Client: An arginine stands out at this site, next to another on a helix of the target, a nuclear transport factor 2 family protein from Streptomyces. I have a nanobody design against it.

Target: MTVEDFSEVTLRRQRVANDAMYAGDPEPFMAMWSRSEDVSLFGAFGPCKTGWPALSEVFRWVGGRFSNGAMRTEFEVVHAGTELAYTVGYERGELSVDGGPVGPVAIRVTQMYRAEEGQWRLIHRHGDFAPVDESPGR

Starting nanobody: EVQLVESGGGQVETGGSLRLSCQASGSTSSIIILAWFRQRPGKEREFVATINVGSGKTTYGSSVKGRFTISRDNAKSTVYLQMNSLKPEDTAVYYCYAMTRSGDSWGQGTQVTVSS

Here is the predicted structure of the unmutated complex.
């Protein structure tokens, strides 16, 4: 079985799905996920869940909060093995949350993917906002 | 497998209108969402509009909201983009896109040019 090219196919789809999510449509993002029980989310906007039913509820909820997104998906690390792949990067730009003012958003994102039936399916997302700015002492 | 063919591109003056069409063929019953994207000169491909084929929910990018309308004709497996109040900034290659759980498909693109 041949899996699609991670960088050229999967990550292009990821950018498409993220753009739709930040415009208030979570369905393209949700379509990228494995439907298994071993999927997990540590969400930047609060929820930490496992299993597809729980994740799907969170994605519909959080997607409904977003509007007017001008967000970019940036990949700092891209790695694809034979059965697992991952990205480390950012989703950042401007976004309205809960009908509030459009403002800057920067989310640090790690995502893991598993090869399933010729596609790279999402199995884990960890998103967070950077903590209070701390620098190594001098 | 889904194939997409766009049409309706062309040249138009600022303030004018165009209607793009995209004909889907193949495994069209598997489509989750249909969308339009565009690539402006020197820019990355960007989101324009989506329609969820199950719910009918539509979503728009901020730069086109209120001016562009996505719609579909289920009987013809066709998605449309009605573009009104066109600006020179709308000049781009417009792409039709379909997502299924088994993969995604892109059309070849159609050029829209908005002259001053």
């Amino acid at each position: 079985m041949t899996v699609e090219d991670f960088s050229e196919v999967t990550l292009r789809r990821q950018r498409v799905a993220n753009d739709a999510m930040y415009a208030g449509d979570p369905e393209p993002f949700m379509a990228m996920w494995s439907r298994s029980e071993d999927v997990s989310l540590f969400g930047a906007f609060g929820p930490c869940k496992t299993g597809w039913p729980a994740l799907s509820e969170v994605f519909r909820w959080v997607g409904g909060r977003f509007s007017n997104g001008a967000m970019r998906t940036e990949f700092e690390v891209v790695h694809a093995g034979t059965e697992l792949a991952y990205t480390v990067g950012y989703e950042r730009g401007e976004l309205s949350v809960d009908g509030g003012p459009v403002g800057p958003v920067a989310i640090r994102v790690t995502q893991m993917y598993r090869a399933e039936e010729g596609q790279w399916r999402l199995i884990h997302r960890h998103g967070d906002f950077a903590p209070v700015d701390e620098s190594p002492g001098r | 497998e889904v194939q997409l063919v766009e049409s309706g591109g062309g040249q138009v003056e600022t303030g004018g209108s165009l209607r793009l069409s995209c004909q889907a063929s193949g495994s069209t019953s598997s489509i989750i969402i249909l969308a339009w994207f565009r690539q402006r000169p020197g820019k990355e491909r960007e989101f324009v509009a989506t329609i969820n084929v199950g719910s009918g929910k539509t979503t728009y990018g901020s730069s086109v909201k209120g001016r562009f309308t996505i719609s579909r004709d289920n009987a013809k497996s066709t998605v449309y983009l009605q573009m009104n109040s066109l600006k020179p900034e709308d000049t781009a290659v417009y792409y039709c896109y379909a997502m299924t759980r088994s993969g995604d498909s892109w059309g070849q693109g159609t050029q829209v040019t908005v002259s001053s």

Consultant: That is target R13, beside R12. Numbering is sequential along each chain rather than by an antibody scheme. Structures and binding changes here are computed, not measured, and reflect how a prediction rates each mutant's interface.

In the starting model, the nanobody's CDR3 meets target R13, Q119 and R121. Its framework lies against target R12, V16, D19 and A23, CDR1 reaches P28, and CDR2 reaches A23 and G24. Each mutant alters the working design, the best nanobody so far.

Client: What does I33P/Y97M/R101Q do?

Consultant: It is predicted to bind far worse. Originally, I33 rests on target P28, Y97 rests on V16, and R101 hydrogen-bonds to the target backbone at A31 and W33. The mutant has no reliable pose, so I cannot divide the blame.

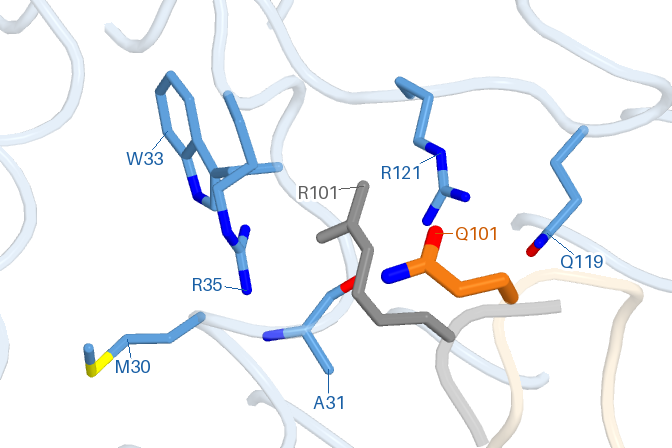
R101Q overlaid on the earlier pose, with the old side chain gray, the new one orange, and target residues including A31, W33 and R121 blue. The close-ups each come from a single predicted structure, whose polar contacts are dashed; the description keeps to bonds found in a majority of the models.

Client: And I33V/K57R/G103F?

Consultant: The modelled interface deteriorates. V33 still meets target P28, but R57 loses the lysine's hydrogen bond to the G24 backbone, and F103 only grazes Q119. Binder R101 also loses its backbone bond to Q119. The lost bonds may explain the decline.

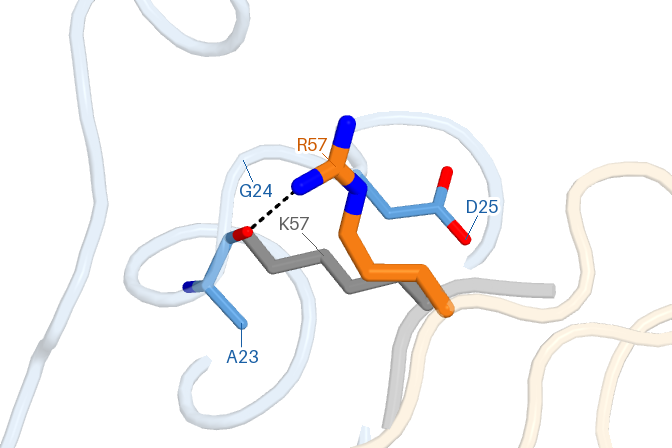
K57R near target A23, G24 and D25, with the old binder overlaid on the new pose.

Client: How about S102D, in CDR3?

Consultant: Predicted binding is essentially unchanged. The aspartate keeps the backbone hydrogen bond to target Q119 and adds a salt bridge to R121, with no clear gain. The starting nanobody remains the working design.

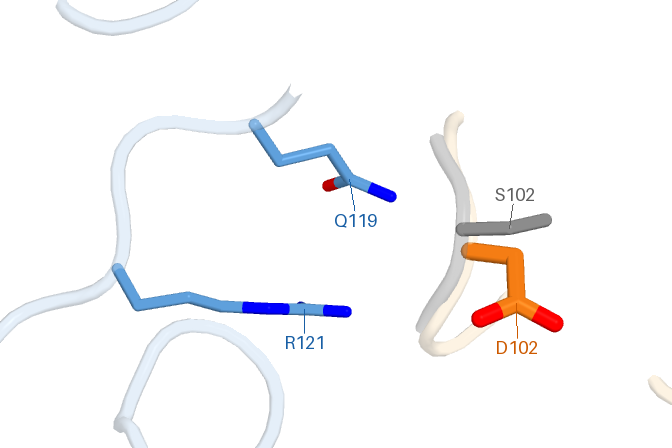
S102D beside target Q119 and R121.

Client: What comes of K57I/G103S/D104E?

Consultant: The modelled interface improves, and this becomes the working design. I57 trades a hydrogen bond for packing against target A23 and D25, while S103 only brushes the target. The longer E104 moves its salt bridge from R13 to R12 and reaches V9. Binder R45 no longer sits close to the similarly charged R12, and I33 takes over from F37 and Y97 against V16. Better charge pairing may help, but no mutation is isolated.

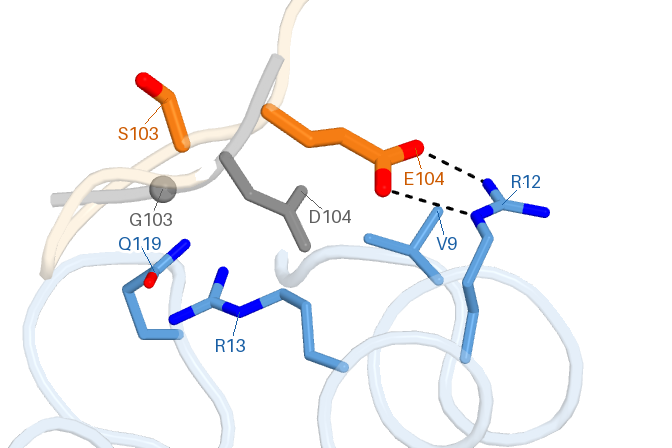
D104E and G103S with target V9, R12, R13 and Q119.

Client: Where does I33L/N52L/S103T land?

Consultant: It is predicted to impair binding severely, and no dependable pose emerges. In the working design, I33 sits against target V16 and P28, and N52 in CDR2 hydrogen-bonds to D25 and E27. A leucine side chain cannot make those bonds, though the other mutations may contribute.

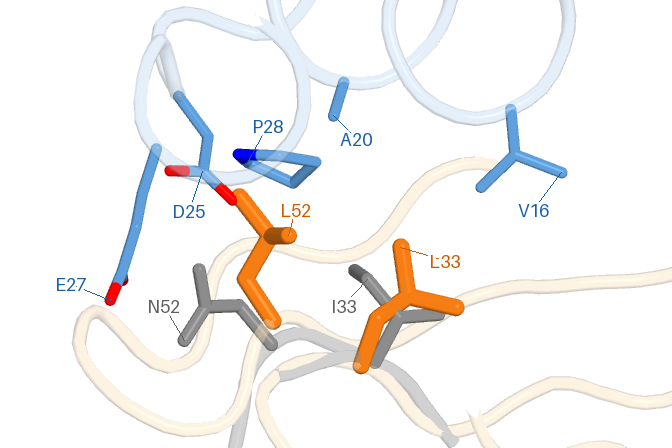
N52L and I33L overlaid on the earlier pose, near target V16, D25, E27 and P28.

Client: What about S102D on this background?

Consultant: Here it is predicted to bind better, and it joins the working design. As before, it keeps the backbone bond to target Q119 and pairs with the positive R121. These contacts do not explain the different result, but it suggests that a mutation's value depends on its neighbours.

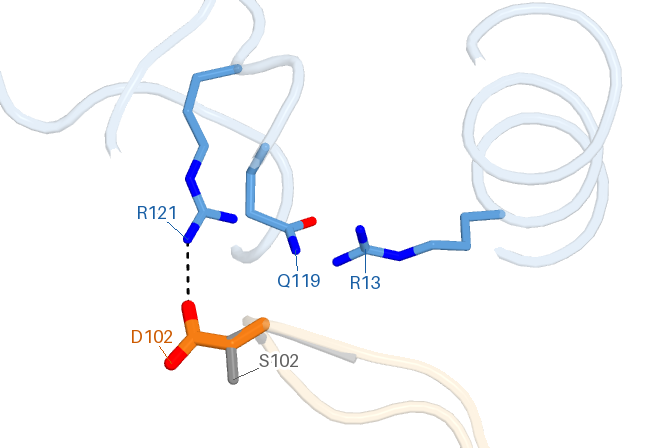
S102D with target R13, Q119 and R121.

Client: What is the prediction for I32N/I57Q/T59M?

Consultant: The modelled interface deteriorates sharply. Beforehand, I32 lies against target E27 and P28, I57 against D25, and T59 against D19. Replacing both isoleucines with polar amides may cost useful packing, but the pose is too uncertain to tell.

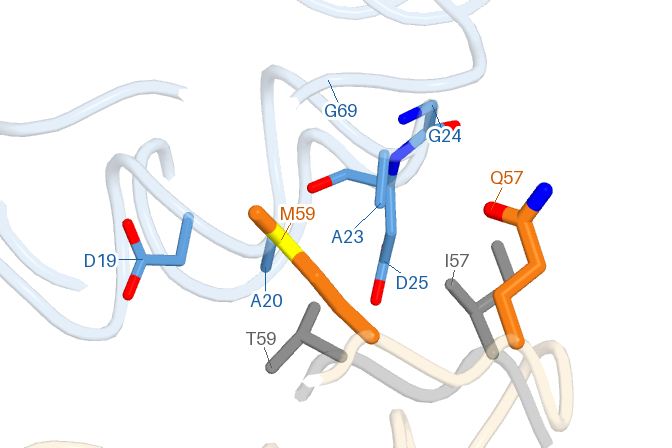
I57Q and T59M near target D19, A23 and D25.

Client: And N52Q alone?

Consultant: Much worse binding is predicted, with no trustworthy pose. Glutamine offers the same amide one carbon farther out, so the bonds to target D25 and E27 probably depend on asparagine's exact reach.

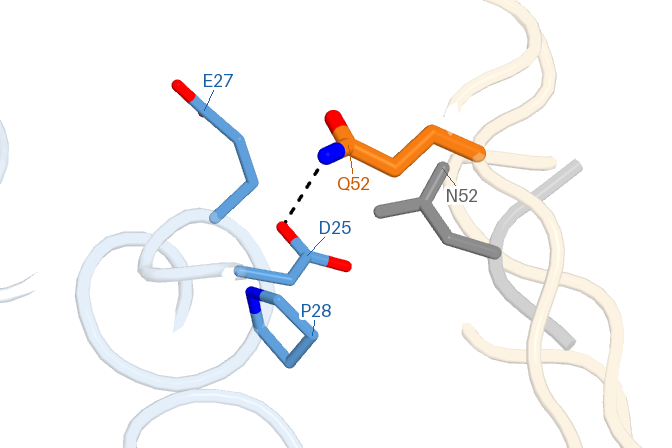
N52Q beside target D25, E27 and P28.

Client: What does S55A do, also in CDR2?

Consultant: It is predicted to impair binding greatly. The serine only skims target D25, and alanine makes no consistent contact. Yet binder N52 loses its bond to E27, and I32 loses its packing there. The serine hydroxyl may help hold the loop in position.

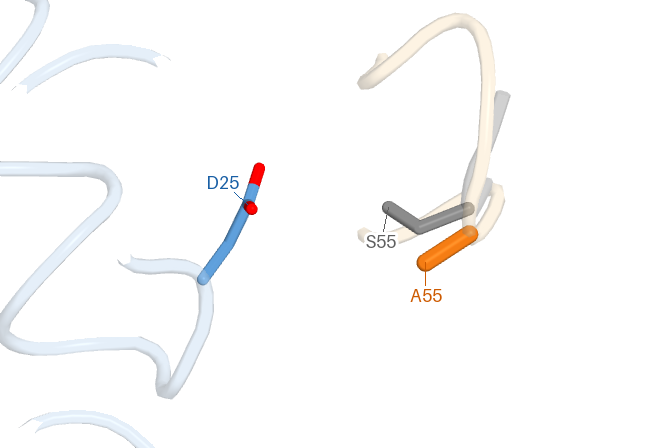
S55A near target D25.

Client: How does T59N fare?

Consultant: The modelled interface deteriorates badly. Threonine rests against target D19, whereas asparagine makes only glancing contact with D19 and G69. Binder R101 gains contact with A31, but N52 again loses E27. The compact, branched threonine may help seat CDR2.

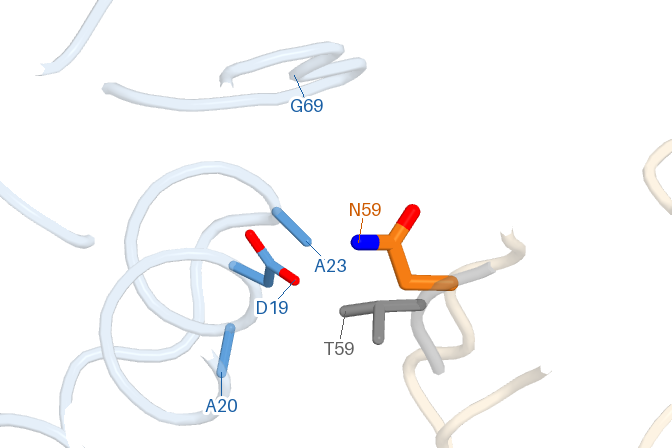
T59N with target D19, A23 and G69.

Client: What about N52H?

Consultant: This mutant is predicted to bind much worse. Histidine keeps the hydrogen bond to target D25 and presses against D25, E27 and P28. The bond to E27 disappears, as does binder I32's contact there, and the extra packing does not appear to compensate.

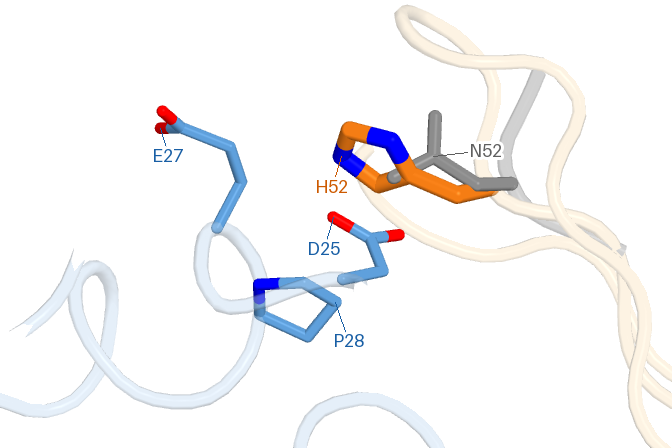
N52H beside target D25, E27 and P28.

Client: And N52Y?

Consultant: A large loss in binding is predicted. Tyrosine hydrogen-bonds to the backbone of target A20 instead of to D25 and E27. Binder S55 picks up D25, but I32 loses E27, I57 loses D25, and M99 loses P28. The ring seems too large to fit without disturbing its neighbours.

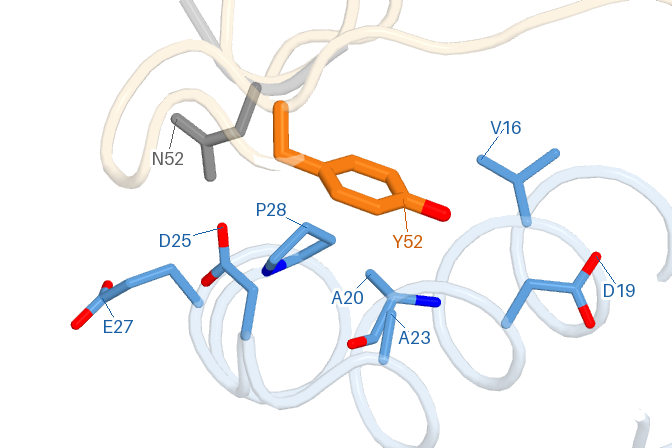
N52Y among target A20, D25, E27 and P28.

Client: What happens with N52R/I57K/E104D?

Consultant: The modelled interface deteriorates drastically, and the pose is unresolved. Positive side chains might seem suited to target D25 and E27, but this mutant gives up N52 and the packing of I57, and shortens the acid that pairs with R12. Losing N52 could be enough, judging by the single mutants.

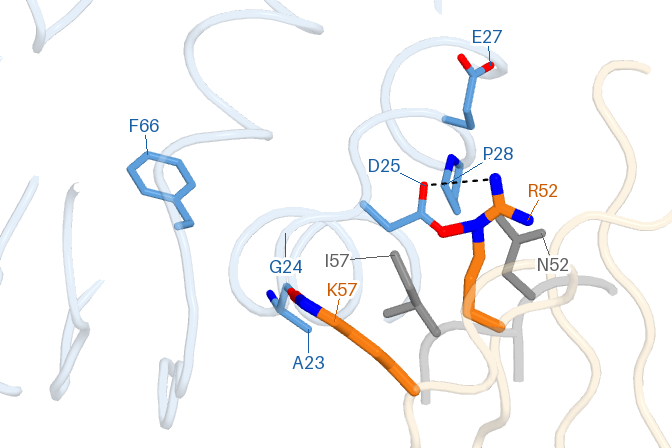
N52R and I57K near target G24, D25 and E27.

Client: How about T50N/T59I/Y97F?

Consultant: It is predicted to bind far worse, with no convincing placement. In the working design, T59 meets target D19, while T50 and Y97 make only light contact around V16. This mutant cannot show which change matters.

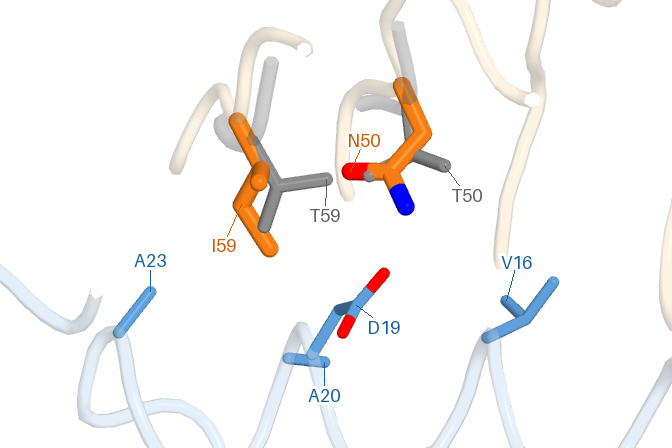
T59I and T50N near target V16, D19 and A23.

Client: And Y97F by itself?

Consultant: Removing just that hydroxyl is predicted to impair binding heavily. The ring's light contact with target R12, R13 and V16 shrinks to R12 alone. Binder E104 gains a salt bridge to R13, but T100 and R101 lose their backbone bonds to it, and I33 leaves V16. The tyrosine may keep CDR3 aligned with the helix.

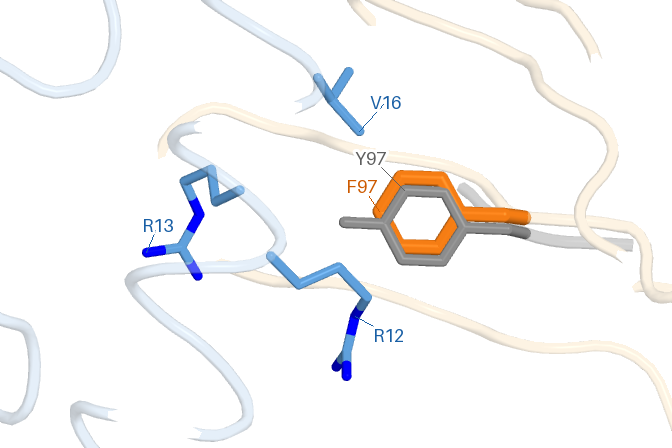
Y97F with target R12, R13 and V16.

Client: What does I32H/T100N/E104W give?

Consultant: The modelled interface deteriorates steeply, leaving no credible pose. Tryptophan cannot reproduce E104's salt bridge to target R12. I32's packing on E27 and P28 and T100's backbone bond to R13 are also at stake, so the cause stays open.

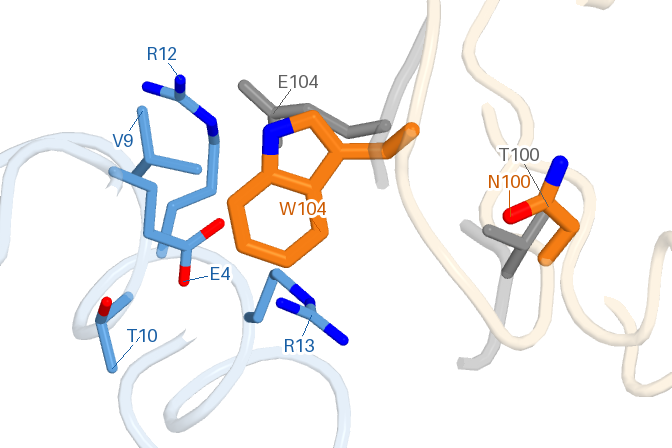
E104W and T100N overlaid on the earlier pose, near target V9, R12 and R13.

Client: What about T100Q?

Consultant: It is predicted to bind worse. The backbone hydrogen bond to target R13 survives, so the contacts offer no explanation. Threonine may suit the shape of CDR3 better.

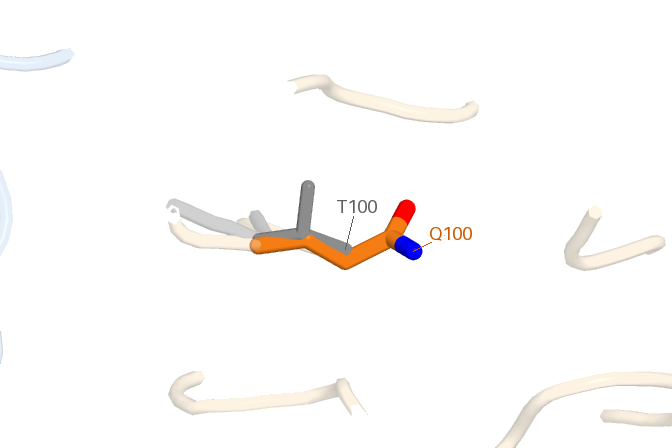
T100Q, with no target residue close enough to be drawn.

Client: And M99F, in CDR3?

Consultant: It is predicted to improve binding, and it enters the working design. Methionine touches target R13 and P28, while phenylalanine keeps both and adds V16, A17 and M32. The ring probably fills this largely hydrophobic patch more fully, outweighing binder R101's lost bond to W33 and lost packing on R35 and R121.

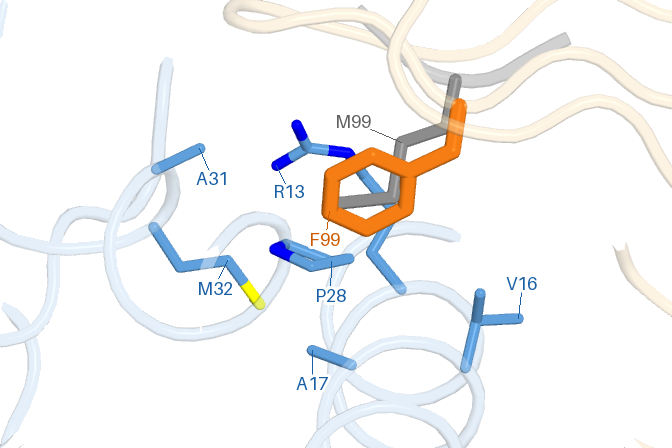
M99F against target R13, V16, A17, P28 and M32.

Client: Which design comes out best overall?

Consultant: The one carrying K57I/M99F/S102D/G103S/D104E. It is predicted to bind far better than the start, and its modelled interface is confident.

Final nanobody: EVQLVESGGGQVETGGSLRLSCQASGSTSSIIILAWFRQRPGKEREFVATINVGSGITTYGSSVKGRFTISRDNAKSTVYLQMNSLKPEDTAVYYCYAFTRDSESWGQGTQVTVSS

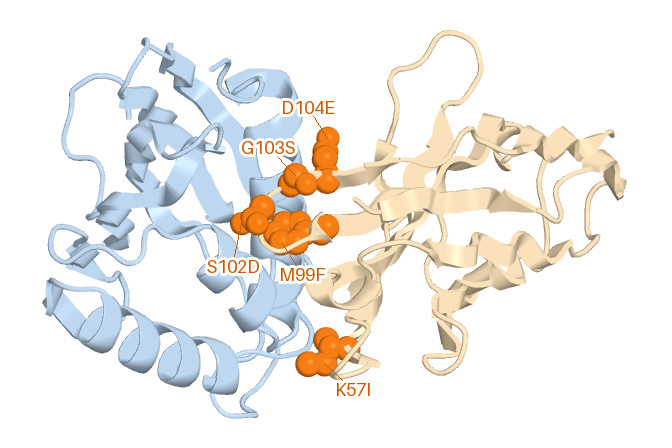
The final complex, with the target pale blue, the binder pale orange, and side chains that differ from the start as orange spheres.

Client: So what does this target want from a binder?

Consultant: The predictions favor an aromatic ring at binder position 99, against target V16, A17, P28 and M32, with I32 and I33 alongside on P28. They favor acids in CDR3, with D102 facing target R121 and E104 facing R12. Target R13 is held through the backbone of binder T100, R101 and S103, while framework F37 and W106 lie against R12.

At target D25 and E27, they favor the short amide of binder N52, flanked by a hydrophobic I57, with T59 against D19. I57, S103 and E104 arrive together, so their separate worth is unknown.

The changes to avoid, by these predictions, are larger side chains at binder position 52, asparagine at 59, glutamine at 100, and removing the hydroxyl of S55 or Y97. Those two residues make little direct contact, yet appear to position the loops that carry the interface.